Design review of an antibody Fv against a PadR family regulator

The target is a PadR family transcriptional regulator from the TACK group, and the sequence used may be a single domain of it. Its site is a mostly helical surface that mixes aliphatic, aromatic and small polar side chains with several charged ones.

Target sequence: MGKPLERLKYSITLNNLWLYIIKLVKEKPMYSREIHKMIKEKFNIKTDIITVYSVLYRLEKGGFIKRSGNYRKYYELTEKGEKEFQEGLKVLENILIMLK

Starting design: VH: QVQLVQSGAEVKKPGSSVKVSCKASGYTYIYIIIHWVRQAPGQGLEWMGWIQIYYDVIQYNEKFKGRVTITADKSTSTAYMELSSLRSEDTAVYYCARSPEDYGYWGQGTTVTVSS VL: DIQMTQSPSSLSASVGDRVTITCKASQNIDYLLAWYQQKPGKAPKSLISSETTLASGVPSRFSGSGSGTDFTLTISSLQPEDFATYFCQQQSSPFVTFGQGTKVEIK

The two are predicted to dock like this:
Amino acid sequence: MGKPLERLKYSITLNNLWLYIIKLVKEKPMYSREIHKMIKEKFNIKTDIITVYSVLYRLEKGGFIKRSGNYRKYYELTEKGEKEFQEGLKVLENILIMLK
Amino acid sequence: QVQLVQSGAEVKKPGSSVKVSCKASGYTYIYIIIHWVRQAPGQGLEWMGWIQIYYDVIQYNEKFKGRVTITADKSTSTAYMELSSLRSEDTAVYYCARSPEDYGYWGQGTTVTVSS
Amino acid sequence: DIQMTQSPSSLSASVGDRVTITCKASQNIDYLLAWYQQKPGKAPKSLISSETTLASGVPSRFSGSGSGTDFTLTISSLQPEDFATYFCQQQSSPFVTFGQGTKVEIK
């Protein structure tokens, strides 16, 4: 379906967009349009806004992020989300160690 | 690349239902969003809803008052749109499409004709 | 619901003309606007996403501009293959809406 390197890039970016979303909302509460824009600006990942909506929906349903602020328009990281993110980073680090 | 292939044309009587399929091929990632859009003869585009196939996350256009059901089979990367209680004004070409930021491909269209 | 209003609804132009089509949103949609081209009997084709980004294979004579509520599609030098109907679309909410379309005809 494309070169092995391209498949790897998709696997660690678009197929795991939650990592980048959590990294962003960890820094400050954000709303969906801001998250979409910052994914491109900070990580150079091009995605559509509806993909961002769907991942945010799943993350909120799972308790990894929550709505915050007046009018509940911002997303912020939960303790569960922070733990999941740190475990995700461990997985990536261990894989890199094993492959070196 | 990604292709969207839809099921064939259908002729239906008022009051019946139609189910249109849209098979997506060539994907290398799991976040496949499929939109359903229809176009009556001589008319503009009318969005019906979208589905994220892997997580089964769905959004509908409320204008269809519960007549539309969008589903997916992620093992075959196929989305389905079912429209029930058909009326003559439901005669249209029904398209599945990807988001513009996601290559923006459209299926070939499925003509549904509702007549007695 | 976010309403998208295109103008004009139709226009006549000659090959080589500069053509502009506008799309106005009923509320701020930031940059979340797309443009499509549709020829008779065919499925729509994506031209521009995120206000200004050309889809792969779209000629550079097509450009998008605008902000917030007012957006413009420009064809800098109209070619014979550009006679078609053009639609704008917003995705600023989970509910998608299209403009009513602008038909570009041969003068």

Nothing here is measured in the laboratory: all structures and effects on binding are model predictions. Numbering runs sequentially along each chain, and binder residues are marked VH or VL.

In the starting design, VH CDR1 lies against target Tyr10, Leu14 and Asn15, and VH CDR2 covers target Ser54, Tyr57 and Arg58. Both chains pack around target Ile50, while the VL loops also reach target Arg33, His36 and Tyr53. Each trial modifies the best design so far, called the reference, and is compared with it.

Trial 1, VL Ser93Trp in CDR3, is predicted to weaken binding. The serine hydrogen bonds through its backbone to target Tyr53, whereas the tryptophan variant cannot be placed reliably on the target. The large ring may disturb a loop that approaches with its main chain. Serine stays.

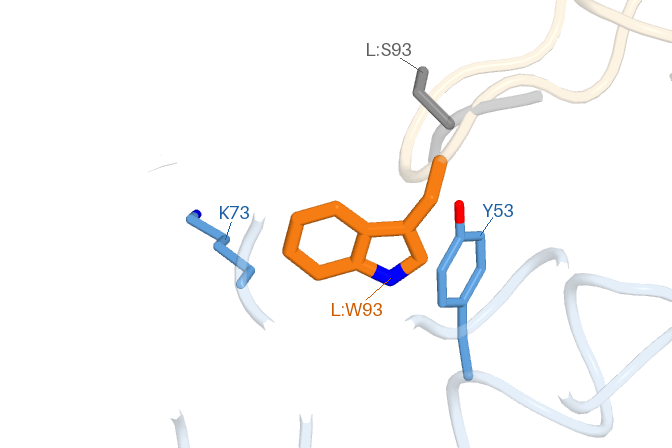
VL Ser93Trp near target Tyr53 and Lys73, with the old side chain in gray, the new one in orange and target residues in blue. Throughout, dashed lines are the polar contacts of just the one model drawn; the discussion ignores those that don't recur across predictions.

Trial 2 makes VH Ile33Phe in CDR1 and gives a far poorer predicted binder. The isoleucine rests against target Ile50, and with phenylalanine no dependable complex emerges. Both side chains are hydrophobic, so size and shape are the likely difficulty. The reference is unchanged.

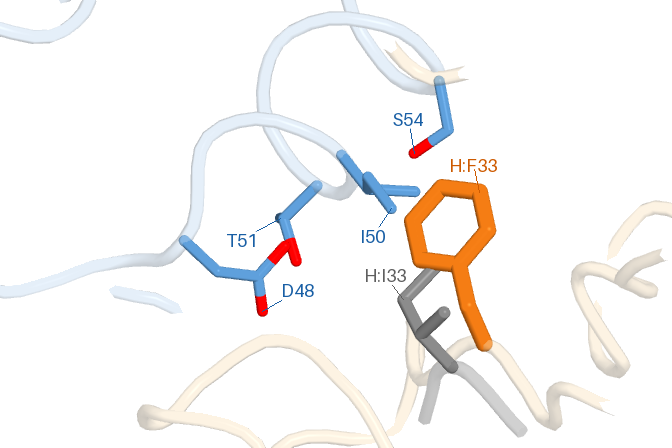
VH Ile33Phe, laid onto the earlier pose, with target Asp48, Ile50, Thr51 and Ser54.

In trial 3, VH Tyr103Phe in CDR3 leaves predicted binding about the same. The tyrosine only grazes target Tyr10, and the phenylalanine only grazes target Asp48. Shifts elsewhere may cancel: VH Ser99 gains a hydrogen bond to target Asp48, for example, while VH Tyr55 loses its backbone bond to target Arg58. The substitution is not kept.

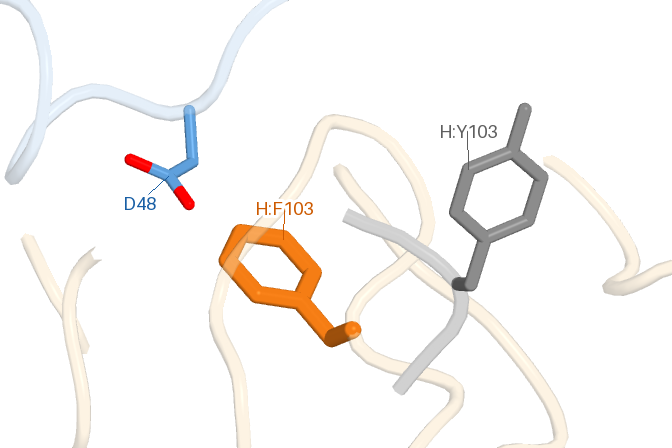
VH Tyr103Phe beside target Asp48, with the old binder laid onto the new pose.

Trial 4, VL Tyr31Asn in CDR1, makes little difference to predicted binding. The tyrosine lies against target His36 and Lys37 and hydrogen bonds to that histidine and to the backbone of target Arg33 and Lys37. Asparagine makes no lasting contact, although VL Leu32 now meets target His36. The contacts do not explain why the loss costs so little. Tyrosine remains.

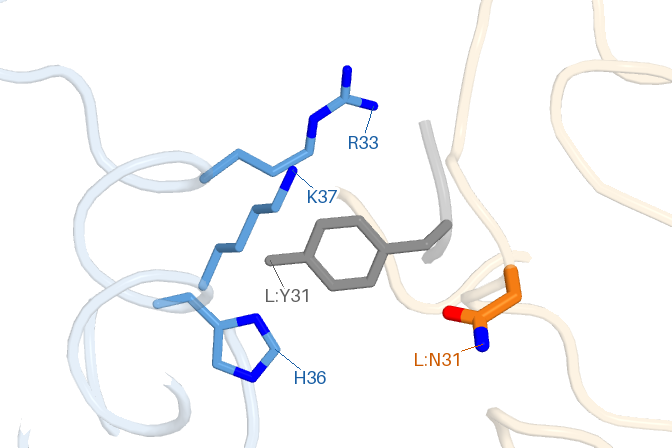
VL Tyr31Asn with target Arg33, His36 and Lys37.

With VH Val57Asn in CDR2, trial 5 yields a poorer predicted binder. Valine sits against target Ser54, Tyr57 and Arg58, and the variant's placement is uncertain. A polar amide plausibly suits the aromatic ring and arginine stem of this patch less well than a compact nonpolar group. Valine is retained.

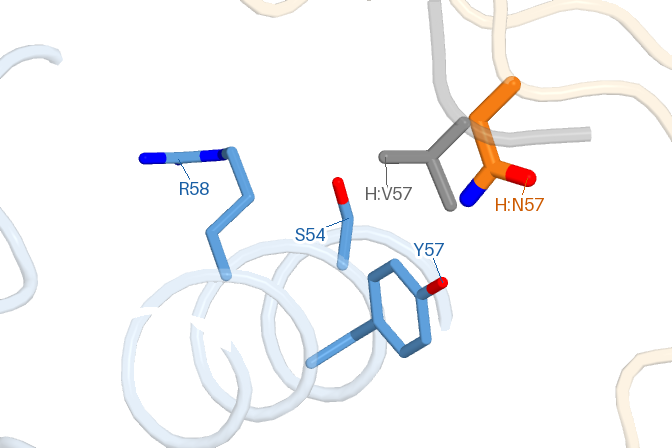
VH Val57Asn with target Ser54, Tyr57 and Arg58.

Trial 6 introduces VH Trp50Pro at the start of CDR2, which is predicted to weaken binding greatly. The tryptophan presses against target Ile50, while the proline variant has no trustworthy pose. Proline removes a broad hydrophobic face and may also distort the strand leading into the loop. It is set aside.

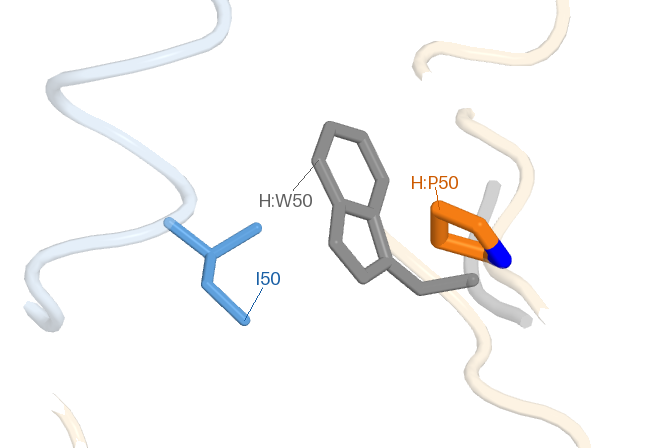
VH Trp50Pro, laid onto the earlier pose, beside target Ile50.

Trial 7, VL Ile29Gln in CDR1, produces a much poorer predicted binder. The isoleucine scarcely reaches target Arg33, and the variant's position is unresolved, so direct contacts explain little. A hydrophobic residue here commonly anchors the loop to the domain core, which glutamine may fail to do. The reference stands.

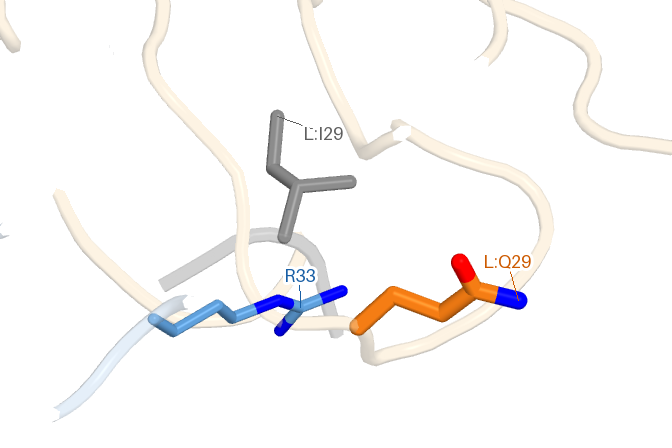
VL Ile29Gln, laid onto the earlier pose, beside target Arg33.

In trial 8, VL Val96Ser in CDR3 is predicted to weaken binding sharply. Valine has no persistent contact with the target, yet the serine variant finds no reliable placement. Any explanation is indirect: the valine may support the loop or the packing between VH and VL. Valine stays.

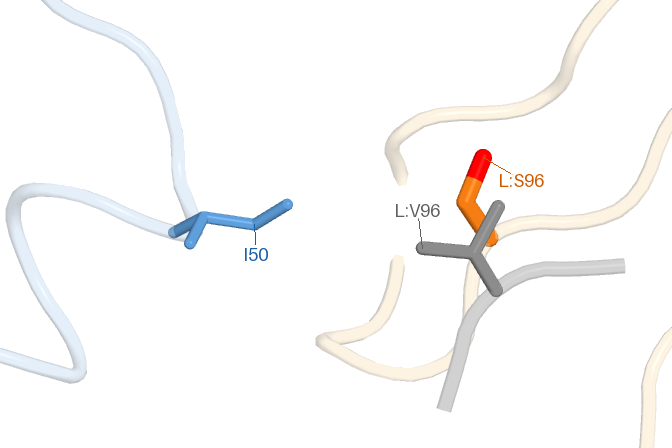
VL Val96Ser with target Ile50.

Trial 9 tests VH Tyr55Arg in CDR2, and the result is a far poorer predicted binder. Tyrosine lies against target Arg58 and hydrogen bonds to it through the backbone. The variant's contacts cannot be read with confidence, but repulsion between the arginines and loss of the ring are plausible causes. The substitution is dropped.

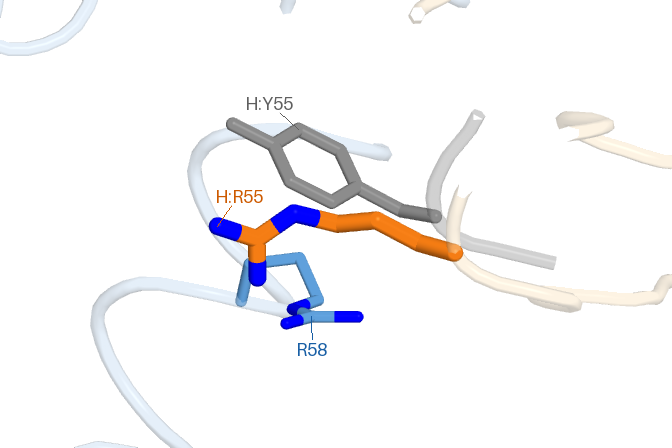
VH Tyr55Arg, laid onto the earlier pose, beside target Arg58.

Trial 10, VH Tyr54Arg in CDR2, is predicted to strengthen binding. The tyrosine has no stable partner, whereas arginine hydrogen bonds to the side chain and backbone of target Asn15, probably helped by its reach and its hydrogen bond donors. The pose also shifts. VH Ile30 and VH Tyr31 leave target Asn15, the latter also trading target Leu14 for Tyr10, while VH Trp50 gains target Tyr53 and VH Gln52 gains target Ile50. This design becomes the reference.

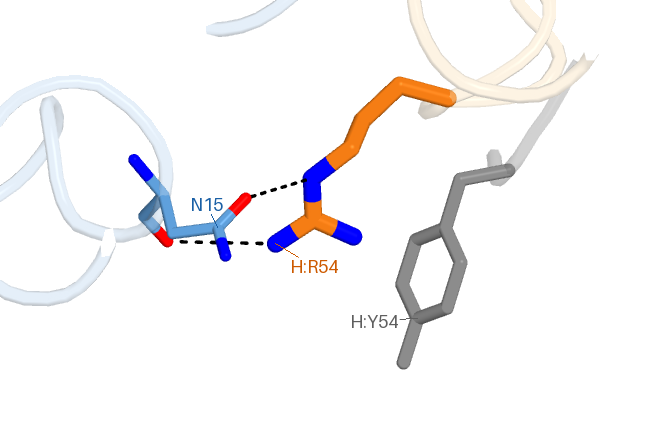
VH Tyr54Arg with target Asn15.

Trial 11 makes VH Tyr55Trp in CDR2 and gives a poorer predicted binder. In the current pose, tyrosine rests on target Ser54 and Val55, hydrogen bonds to the backbone of target Leu14 and keeps its backbone bond to target Arg58. Tryptophan touches target Val55 and Arg58 without those bonds, and the pose moves, suggesting that the larger ring fits less well. Tyrosine is retained.

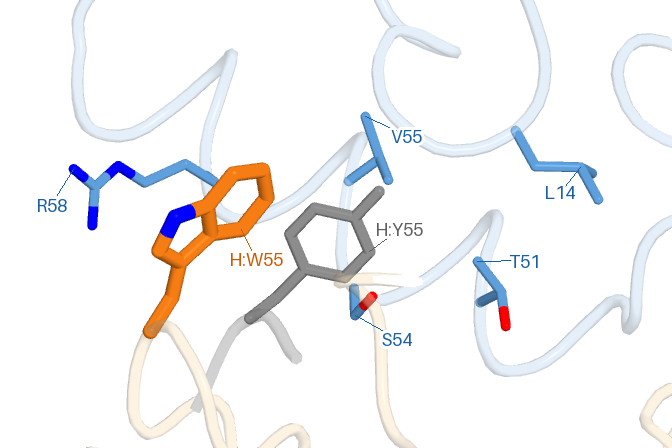
VH Tyr55Trp with target Leu14, Thr51, Ser54, Val55 and Arg58.

In trial 12, VL Asn28Asp in CDR1 leaves predicted binding essentially unchanged. Asparagine now only brushes target Arg33, and aspartate makes a backbone hydrogen bond to it. The added charge forms no salt bridge, which may be why it brings no benefit. It is not carried forward.

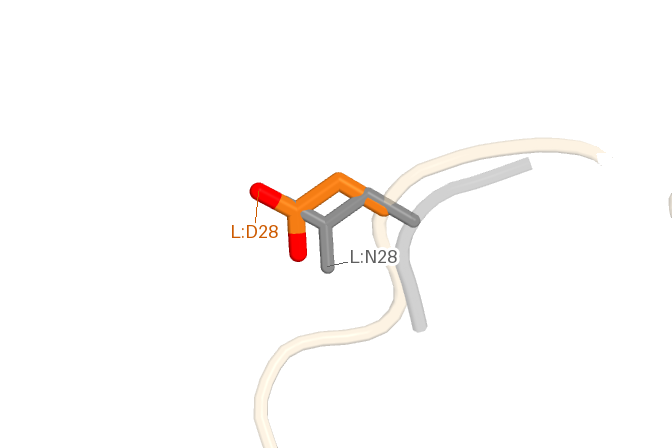
VL Asn28Asp, with no target residue close enough to be drawn.

With VH Tyr31Asp in CDR1, trial 13 yields a better predicted binder. Where tyrosine leans on target Tyr10, aspartate hydrogen bonds to it, and a short acceptor seems to suit that tyrosine's hydroxyl. VH Glu101 also gains a salt bridge to target Lys46. The new reference carries VH Asp31 and VH Arg54.

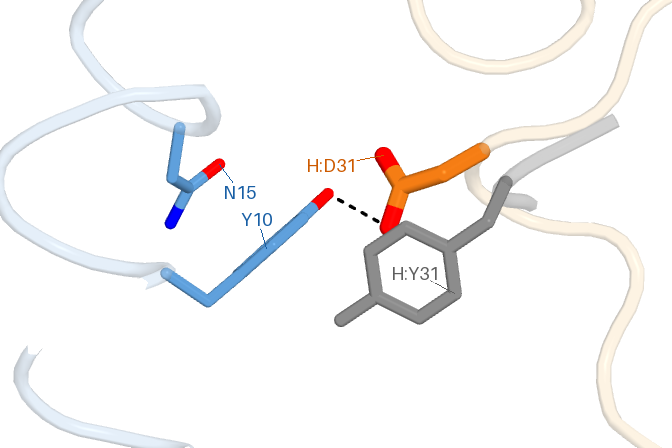
VH Tyr31Asp with target Tyr10 and Asn15.

Trial 14 applies VH Tyr55Trp to this reference, where it is predicted to weaken binding greatly. Tryptophan again meets target Val55 and Arg58, giving up the tyrosine's contact with target Ser54 and its backbone bond to target Arg58. VH Ile33 gains contact with target Thr51, but VH Gln52 loses its hydrogen bond there, and the salt bridge to target Lys46 disappears. The extra bulk seems unsuitable in either background, and tyrosine stays.

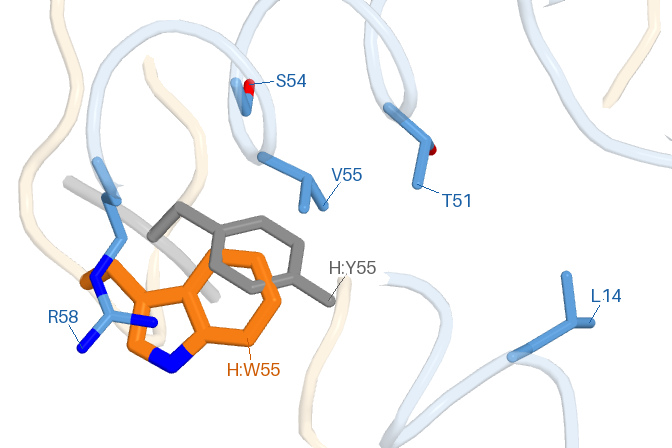
VH Tyr55Trp among target Leu14, Thr51, Ser54, Val55 and Arg58.

Trial 15, VH Glu101Asp in CDR3, gives a comparable predicted binder. Both acids form a salt bridge with target Lys46, and aspartate also packs against it. With the charge preserved, side chain length appears to matter little. The reference keeps glutamate.

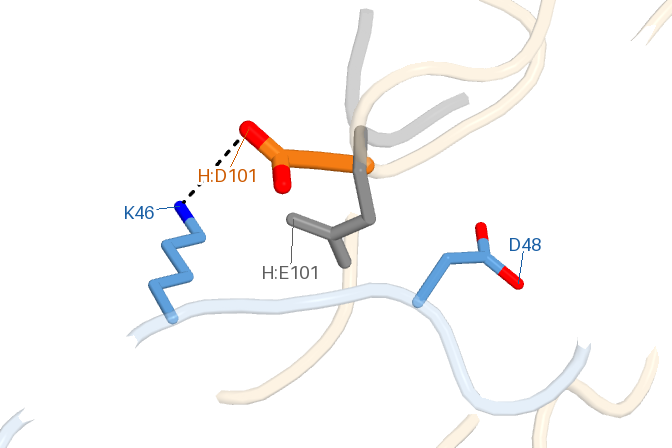
VH Glu101Asp with target Lys46 and Asp48.

In trial 16, VL Leu32His in CDR1 has little predicted effect on binding. Leucine is in only marginal contact with target His36, while histidine settles against target Ile49. VL Gln91 gains contact with target Ile50, but the salt bridge to target Lys46 is lost. The exchange brings no clear advantage, and leucine remains.

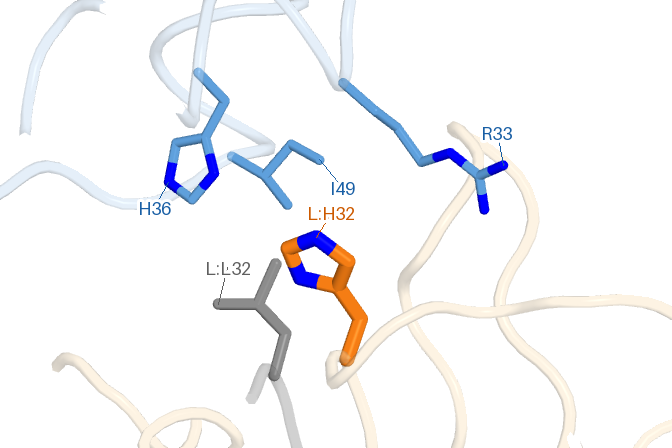
VL Leu32His with target Arg33, His36 and Ile49.

Trial 17 introduces VH Val57Ser in CDR2, which is predicted to weaken binding. Serine touches and hydrogen bonds to target Ser54 but loses the valine's packing against target Tyr57 and Arg58. Elsewhere, VH Asp31 switches from target Tyr10 to Thr51, and the salt bridge to target Lys46 gives way to a backbone bond. Together with the asparagine result, this suggests that the position needs nonpolar contact. Valine is kept.

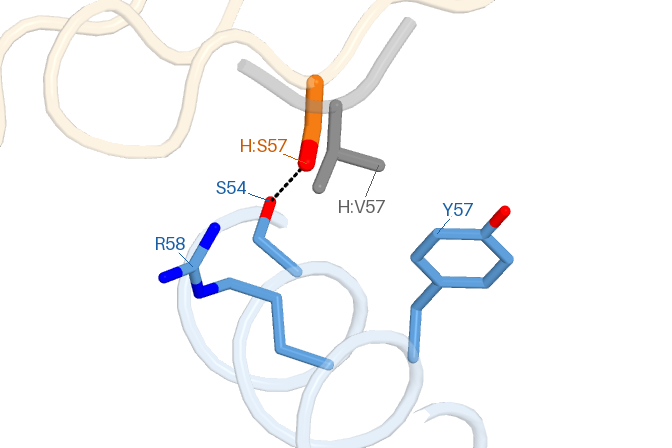
VH Val57Ser with target Ser54, Tyr57 and Arg58.

Trial 18, VL Ser92Gly in CDR3, produces a better predicted binder. Serine hydrogen bonds to target Arg33, whereas glycine uses its backbone to bond with both target Arg33 and Tyr53. Removing the side chain may let the loop fit more closely. VL Asp30 gains packing against target Arg33, VL Gln91 against target Ile49 and VH His35 against target Ile50, although the salt bridge to target Lys46 is lost. The substitution is adopted.

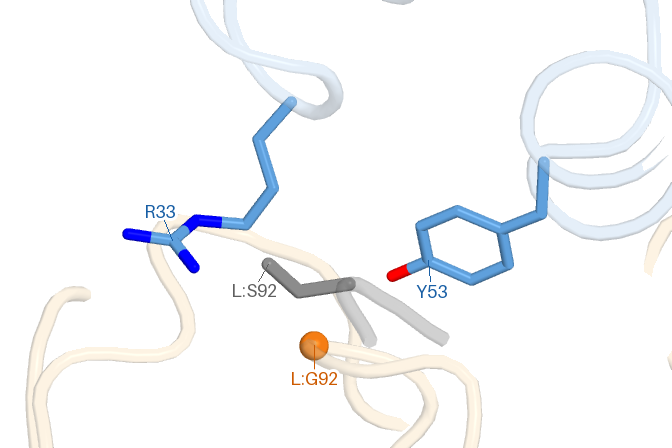
VL Ser92Gly with target Arg33 and Tyr53.

The best design overall combines VH Tyr31Asp, VH Tyr54Arg and VL Ser92Gly. It is a far better predicted binder than the start, and its interface is modelled with confidence.

Final design: VH: QVQLVQSGAEVKKPGSSVKVSCKASGYTYIDIIIHWVRQAPGQGLEWMGWIQIRYDVIQYNEKFKGRVTITADKSTSTAYMELSSLRSEDTAVYYCARSPEDYGYWGQGTTVTVSS VL: DIQMTQSPSSLSASVGDRVTITCKASQNIDYLLAWYQQKPGKAPKSLISSETTLASGVPSRFSGSGSGTDFTLTISSLQPEDFATYFCQQQGSPFVTFGQGTKVEIK

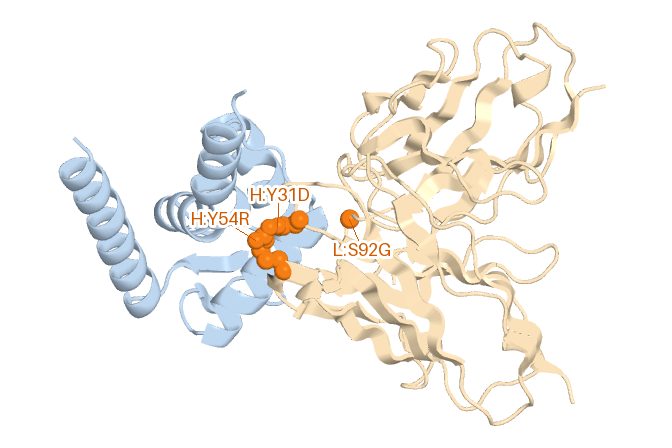
The whole final complex, with the target in pale blue, the binder in pale orange and the side chains that differ from the start as orange spheres.

Against this target, the predictions favor a closely fitted hydrophobic center with polar contacts around it. VH Ile33, VH His35 and VH Trp50 surround target Ile50. The helix from target Ser54 to Arg58 is best served, among the residues tried, by tyrosine at VH 55 and a compact nonpolar valine at VH 57. Near target Tyr10, Asn15 and Thr51, a short acceptor at VH 31 and a long donor at VH 54 are preferred to tyrosines. Target Arg33 and Tyr53 are met by the backbone of VL CDR3, with glycine favored at VL 92, while VL Asp30 pairs with the arginine.

The predictions disfavor larger rings at VH 33, VH 55 and VL 93, arginine at VH 55, proline at VH 50 and polar residues at VH 57. They also favor keeping the hydrophobic VL Ile29 and VL Val96, although neither has much contact with the target. VH 101, VH 103, VL 28, VL 31 and VL 32 tolerate the substitutions tried, and the salt bridge to target Lys46 appears dispensable.